Nanobody substitutions against a bacterial DUF3343 protein

The target is a bacterial DUF3343 domain-containing protein, possibly just one domain of it. The site spans two helical stretches and neighboring loop residues.

Target sequence: MSGSPYAVVLVPSTSHAIRGERALNMAGITSKLIPVPRTISSECGVCLRIAHHDREAVKKALNEARVPIHRIVDV

Starting nanobody: QVQLVESGGGLVQAGGSLTLSCVASGRTSSFRQYGWFRQAPGKEREFVAAIYIRIKFRNYADSVKGRFTISRDDAKNTVYLQMNSLKPEETAVYYCAAKVLRYSGGGSYSTYYWGQGTQVTVSS

Backbone model:
């Protein structure tokens, strides 16, 4: 299995994820709201799936929009 | 109506340099990102570099950092890729891409538009 082209962005809440998605869209960064993968957490939640190569741009965009990031995990 | 036209490809010796250009037209005020991607024979298209316009950020694939530079000329709607210290394994078709913010049904989304590509061949 080749490496995944995606990463997921973990945030404090669903409302943070929704705000994040809007901020990324305005920055021209593709994202998708998905359930947190079970391989990362057994807790229910929503995260943002992004292209791996957008990782640093996502950090910058979310910081400017004041959306806190818990962590970004390759999937 | 959105068009991206690449130029500047060609044959170059290993260690040499090339500058690729991409001229954009149509709806350029809605552009949010320019990117360069490449595809070698028998391989998947891979990311090379991007400019994220609104957040003023440039990003590069690890394999090209320090050798390639992406830049943009707003007045000409043109994005460039300066490629230095080229290696034979960088032989590929290089594609310009733009991410365009669009609105639909009360929401917004971003869509890629692609150029036709320009061939870069690096001789050993």
């Amino acid at each position: 299995m080749s490496g995944s082209p995606y990463a997921v962005v973990l945030v404090p809440s669903t409302s943070h994820a929704i705000r994040g998605e809007r901020a990324l869209n305005m920055a021209g960064i593709t994202s998708k709201l998905i359930p947190v993968p079970r391989t990362i957490s057994s807790e229910c939640g929503v995260c943002l799936r992004i292209a791996h190569h957008d990782r640093e741009a996502v950090k910058k965009a979310l910081n400017e929009a004041r959306v806190p990031i818990h962590r970004i995990v390759d999937v | 109506q959105v068009q991206l036209v690449e130029s500047g490809g060609g044959l170059v010796q290993a260690g040499g340099s090339l500058t690729l250009s991409c001229v954009a037209s149509g709806r350029t005020s809605s552009f949010r990102q320019y990117g360069w991607f490449r595809q070698a024979p028998g391989k998947e298209r891979e990311f090379v570099a991007a400019i994220y316009i609104r957040i003023k950020f440039r990003n590069y694939a690890d394999s090209v950092k320090g050798r390639f530079t992406i830049s943009r000329d707003d007045a000409k709607n043109t994005v460039y890729l300066q490629m230095n210290s080229l290696k034979p394994e960088e032989t590929a078709v290089y594609y310009c891409a733009a991410k365009v913010l669009r609105y639909s049904g009360g929401g917004s989304y971003s869509t890629y538009y692609w150029g036709q590509g320009t061939q870069v061949t690096v001789s050993s």

All structures and outcomes here come from computer prediction, and none has been measured. Numbering is sequential along each chain, not by an antibody scheme. Substitutions are always in the binder, and "the parent" means the best design so far.

1. Q: Arg32 rests against target Gly28, Arg54 grazes target Met26, and Tyr52 contacts target Ile29, Asp54 and Ala57, hydrogen bonding to Asp54. What do R32I, Y52V and R54I do?
A: They are predicted to diminish binding greatly. Ile32 retains target Gly28 and Ile54 meets target Ala27, but Val52 keeps only target Ile29. Losing tyrosine's reach and hydroxyl is a plausible cause.

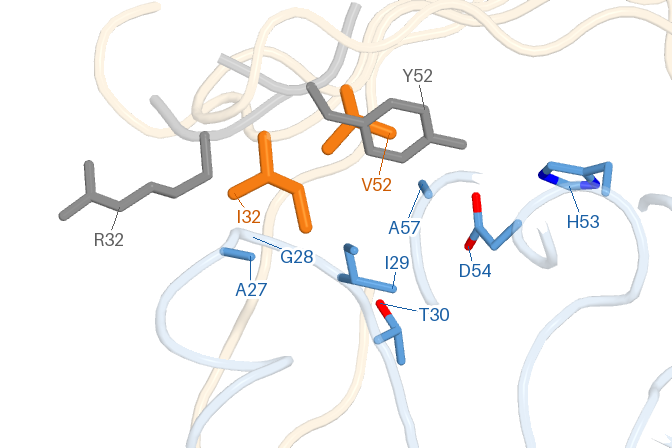
Y52V and R32I near target Gly28, Ile29 and Asp54, with old side chains gray, new ones orange and target residues blue. Each close-up shows one of several predicted models, with close polar atoms joined by dashes; the text follows the consensus of the predictions, so the two can differ.

2. Q: Tyr52 hydrogen bonds to target Asp54, and Tyr112 skims target His53. How do Y52F and Y112L fare?
A: The design is far inferior by the score. Phe52 still contacts target Ile29 and Ala57 but cannot make the hydrogen bond, while Leu112 makes no lasting contact. The missing hydroxyl at 52 probably matters, though it is not tested alone.

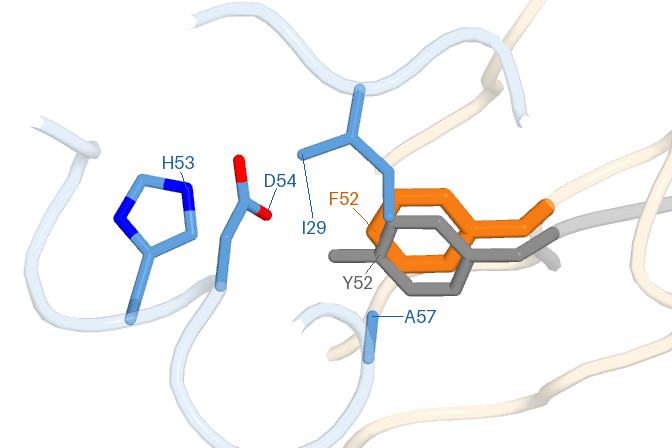
Y52F with target Ile29, Asp54 and Ala57.

3. Q: Phe57 lies against target Glu56, Ala57 and Lys60, while Val100 has no regular partner. What follows from F57Y and V100A?
A: Predicted binding is essentially unchanged. Tyr57 keeps the same partners and Ala100 gains none, suggesting that either ring serves at 57.

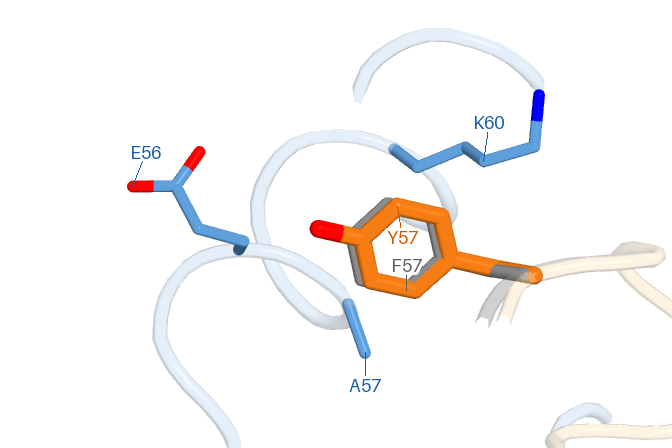
F57Y with target Glu56, Ala57 and Lys60.

4. Q: Ile55 covers target Ala57, Lys60 and Ala61, next to Phe57 on the same helix. What happens with I55S and F57N?
A: The design is expected to be a much weaker binder, and it cannot be placed reliably. Small polar side chains probably cannot replace the hydrophobic cover over the target's alanines and lysine stem.

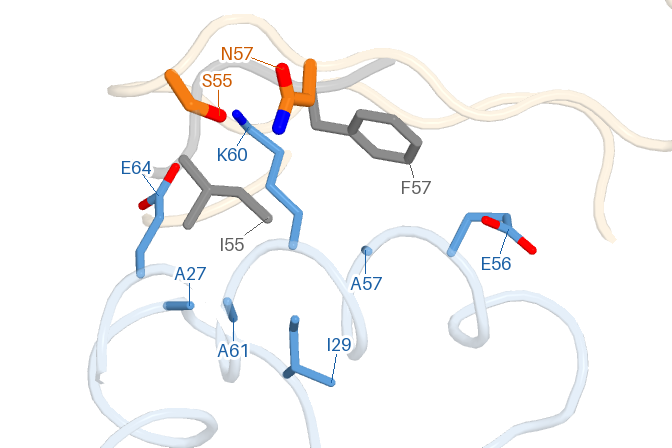
I55S and F57N laid onto the parent's pose, near target Ala57, Lys60 and Ala61.

5. Q: Arg32 contacts target Gly28, and Ile55 sits over target Ala57, Lys60 and Ala61. What about R32L with I55K?
A: The modelled interaction gets much weaker, leaving the binder's position uncertain. Lys55 would bring positive charge to a largely nonpolar patch beside target Lys60, although Leu32 may contribute too.

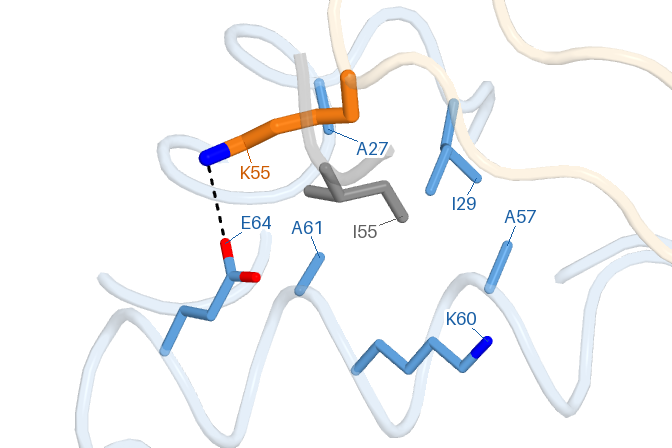
I55K with target Ala57, Lys60 and Ala61.

6. Q: Ser108, in CDR3, hydrogen bonds to target Asn25. What does S108V do?
A: It is predicted to boost binding, and this design becomes the parent. Val108 bonds to target Asn25 through its backbone and nestles against target Arg22 and Met26. The gain belongs to this substitution alone, perhaps because it adds nonpolar contact while preserving a link to Asn25.

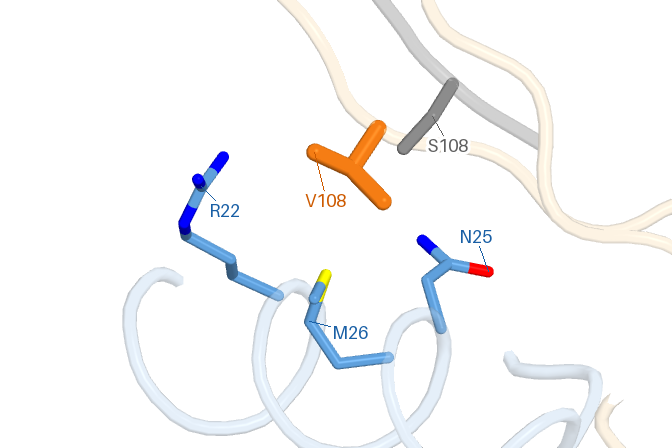
S108V with target Arg22, Asn25 and Met26.

7. Q: Tyr52 bonds to target Asp54, Leu101 contacts target Met26, and Val108 meets target Arg22, Asn25 and Met26. How do Y52V, L101R and V108R compare?
A: The design is far inferior by the score, with no dependable placement. It gives up the tyrosine hydroxyl and brings positive charge toward target Arg22, and either could be costly.

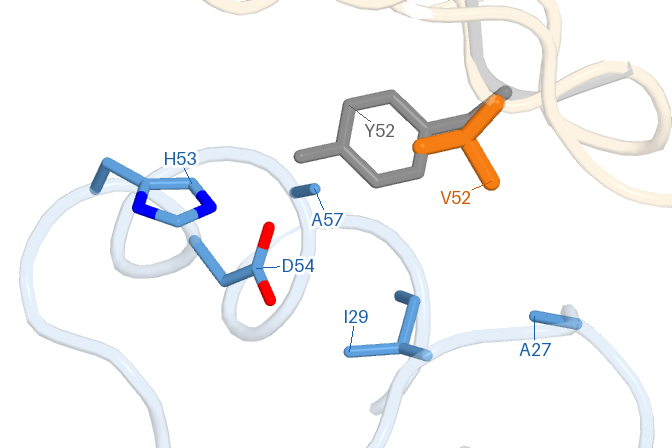
Y52V with target Ile29, Asp54 and Ala57.

8. Q: Phe57 covers target Glu56, Ala57 and Lys60, Leu101 contacts target Met26, and Ser110 bonds to target Asn25. What is the effect of F57R, L101N and S110H?
A: A much weaker binder is expected, and its docking is unresolved. Replacing two hydrophobic contact residues with polar ones may explain this, but the effects cannot be separated.

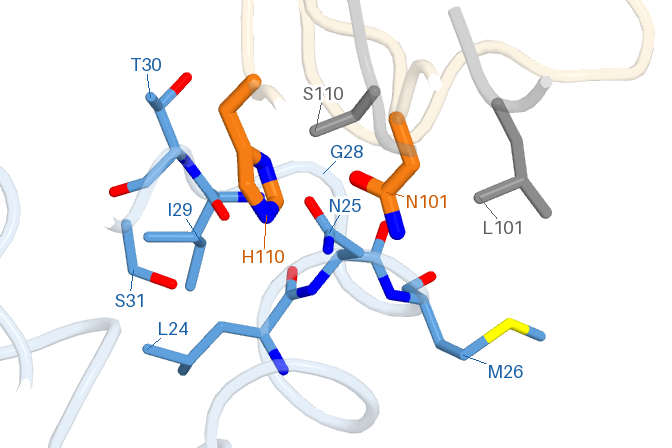
S110H and L101N laid onto the parent's pose, near target Asn25, Met26 and Ile29.

9. Q: Tyr52 contacts target Ile29 and Ala57 and bonds to target Asp54, while Tyr109 brushes target Asn25. What do Y52I and Y109D bring?
A: The modelled interaction gets weaker. Ile52 meets target Ala27 and Ile29, and Asp109 finds no stable partner. Binder Asn59 now bonds to target Asp54, which may partly offset the lost hydroxyl.

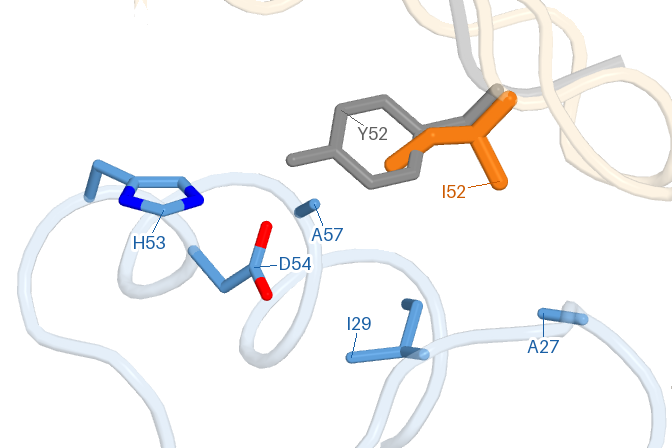
Y52I with target Ala27, Ile29 and Asp54.

10. Q: Phe57 covers target Glu56, Ala57 and Lys60, Val108 rests on target Arg22 and Met26, and Tyr112 skims target His53. What about F57W, V108N and Y112N?
A: Together they are predicted to diminish binding sharply. Trp57 keeps its partners and Asn112 has none. Asn108 bonds to target Asn25 and the Ser31 backbone but leaves Arg22 and Met26, and binder Lys99 loses its bond to target Thr30. This rearrangement of CDR3 contacts is a possible cause.

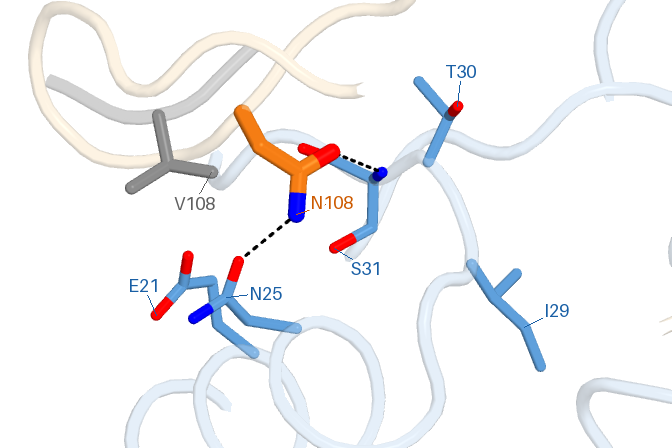
V108N near target Asn25 and Ser31, with the old binder laid onto the new pose.

11. Q: Arg32 lies along target Met26, Ala27 and Gly28 and bonds to the Met26 backbone, while Val108 meets target Arg22, Asn25 and Met26. How do R32Y and V108T fare?
A: The design is expected to be a far weaker binder. It docks differently, with Tyr32 keeping only target Gly28 and Thr108 just grazing target Asn25. Threonine is shaped like valine, so its polarity may be unwelcome here, though Tyr32 could also contribute.

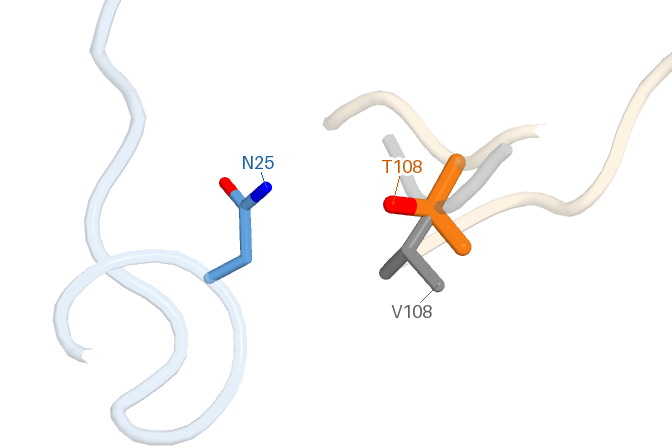
V108T near target Asn25, with the old binder laid onto the new pose.

12. Q: Ser30 makes no lasting contact, and Ser110 bonds to target Asn25. What follows from S30R and S110L?
A: The design is superior by the score and becomes the parent. Leu110 trades the hydrogen bond for packing against target Asn25, Gly28 and Ile29. Since Arg30 gains no partner, leucine covering this loop is the likelier explanation.

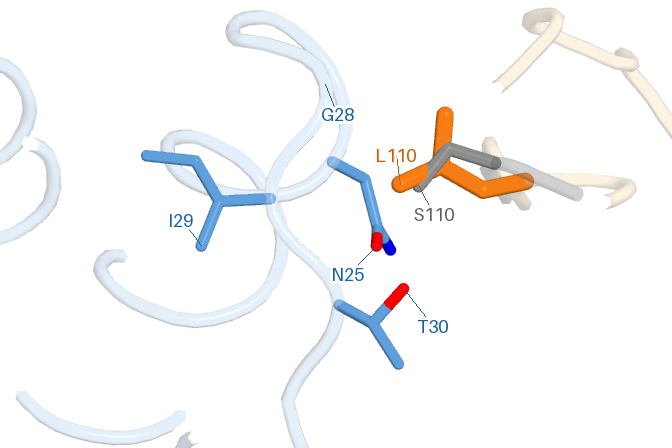
S110L with target Asn25, Gly28 and Ile29.

13. Q: Gln33 bonds to the target Gly28 backbone, Leu101 and Val108 contact target Met26, and Val108 also bonds to target Asn25. What do Q33H, L101V and V108E do?
A: The modelled interaction stays about level. His33 rests against target Gly28 and Val101 loses contact. Glu108 keeps the backbone bond and forms a salt bridge with target Arg22, so gains and losses may cancel.

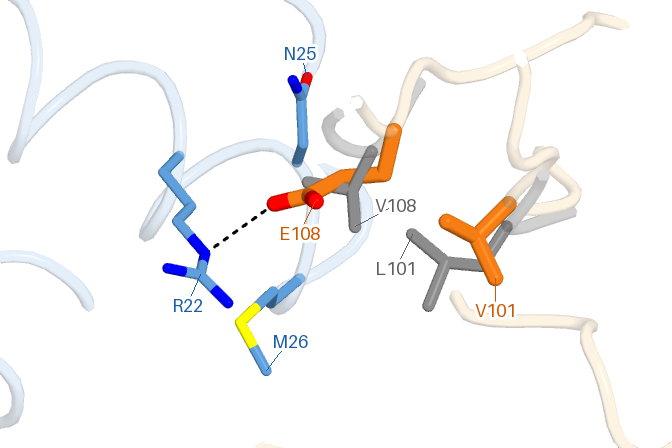
V108E and L101V with target Arg22, Asn25 and Met26.

14. Q: Gln33 bonds to the target Gly28 backbone, Val108 meets target Asn25 and Met26, and Tyr112 has no regular partner. What happens with Q33S, V108P and Y112T?
A: A stronger binder is expected, and it becomes the parent. Ser33 both bonds to and fits against target Gly28, Pro108 retains only the backbone bond to target Asn25, and Thr112 brushes target Thr30. Proline might stiffen CDR3, but the contacts do not clearly explain the gain.

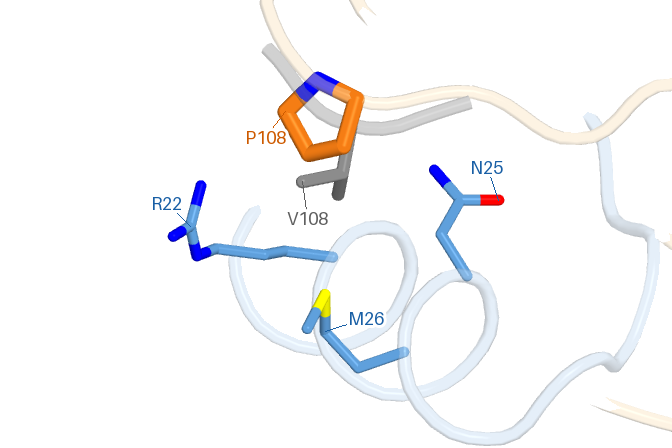
V108P with target Arg22, Asn25 and Met26.

15. Q: Arg54 grazes target Met26, Lys56 grazes target Lys60, and Arg102 has no steady partner. What about R54A, K56R and R102M?
A: Predicted binding hardly moves. Ala54 and Arg56 make the same marginal contacts and Met102 makes none, suggesting that these side chains contribute little.

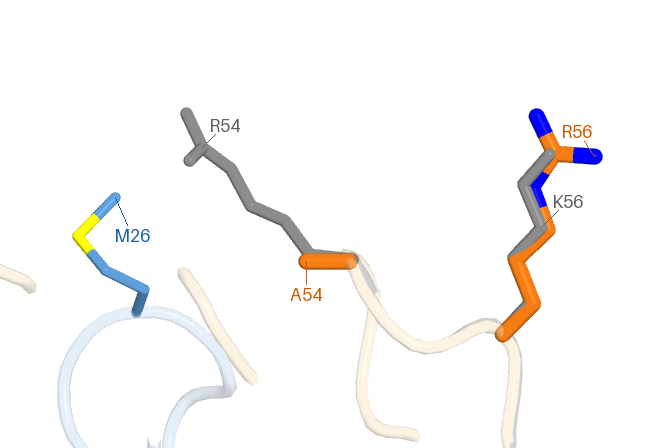
R54A and K56R with target Met26.

16. Q: Arg32 contacts target Met26 and Gly28, Asn59 bonds to the target His53 backbone, and Tyr109 skims target Asn25. How do R32Y, N59Y and Y109H compare?
A: The design is comparable by the score. Tyr32 keeps target Met26, Tyr59 lies against target His53 and Glu56, and His109 disengages. New packing may balance the contacts that binder Leu101 and Pro108 lose. Tolerance of Tyr32 here casts more suspicion on Thr108 in design 11, although the parents differ.

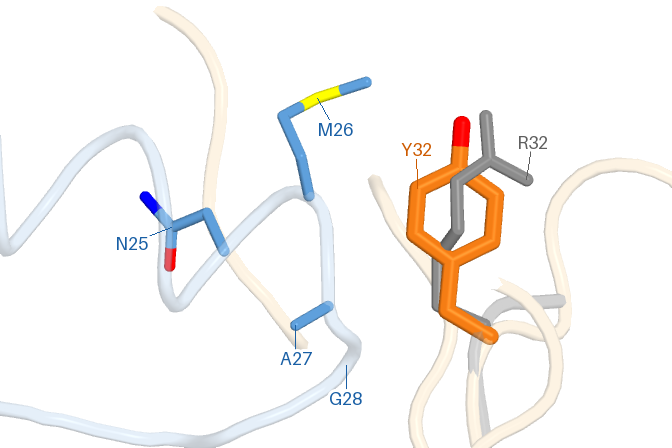
R32Y with target Met26 and Gly28.

17. Q: Pro108 bonds through its backbone to target Asn25. What does P108Y do?
A: The design is expected to bind about as well as the parent. Tyr108 keeps that bond and adds contact with target Met26, so extra packing here does not guarantee a gain.

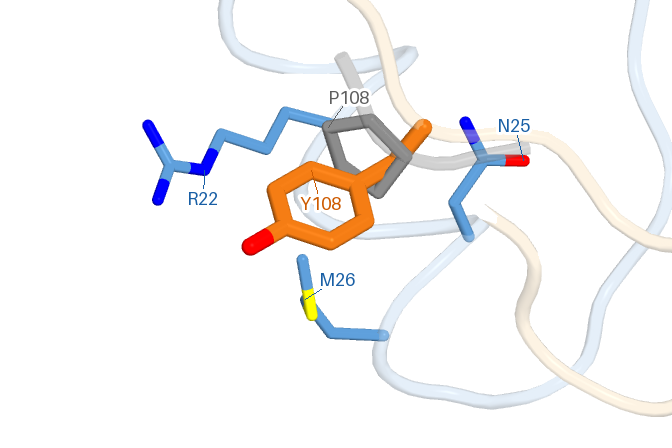
P108Y with target Arg22, Asn25 and Met26.

Design 14 is the best overall and is far superior to the start by the score, with a confidently predicted interface. It carries S30R, Q33S, S108P, S110L and Y112T.

Final nanobody: QVQLVESGGGLVQAGGSLTLSCVASGRTSRFRSYGWFRQAPGKEREFVAAIYIRIKFRNYADSVKGRFTISRDDAKNTVYLQMNSLKPEETAVYYCAAKVLRYSGGGPYLTTYWGQGTQVTVSS

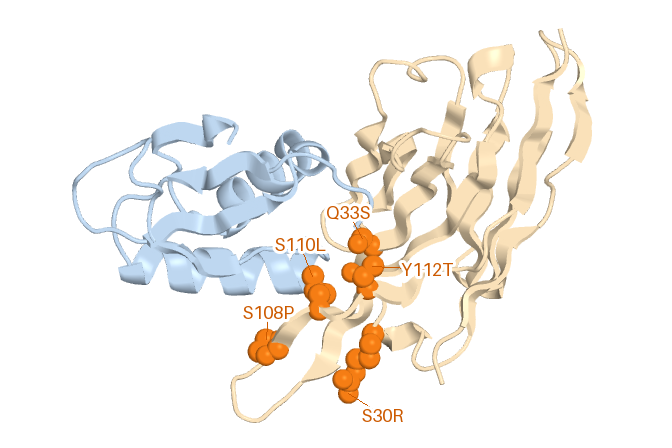
The final complex, with the target pale blue, the binder pale orange and side chains that differ from the start as orange spheres.

For this target, the predictions favor a CDR2 with tyrosine at 52 bonding to target Asp54, hydrophobic Ile55 over target Ala57 and Ala61, and phenylalanine or tyrosine at 57. Framework Phe37 and Phe47 flank target His53 and Lys99 bonds to target Thr30, though none of these is varied.

Around target Asn25 to Ile29, the favored design has serine at 33 and leucine at 101 and 110. Position 108 accepts valine, proline, tyrosine or glutamate, each with a backbone bond to target Asn25. Binder positions 54, 56, 100 and 102 appear tolerant.

The predictions argue against replacing Tyr52, putting small polar or positively charged residues at 55 or 57, and using arginine, asparagine or threonine at 108. These cautions are inferences, since each comes from designs with several substitutions.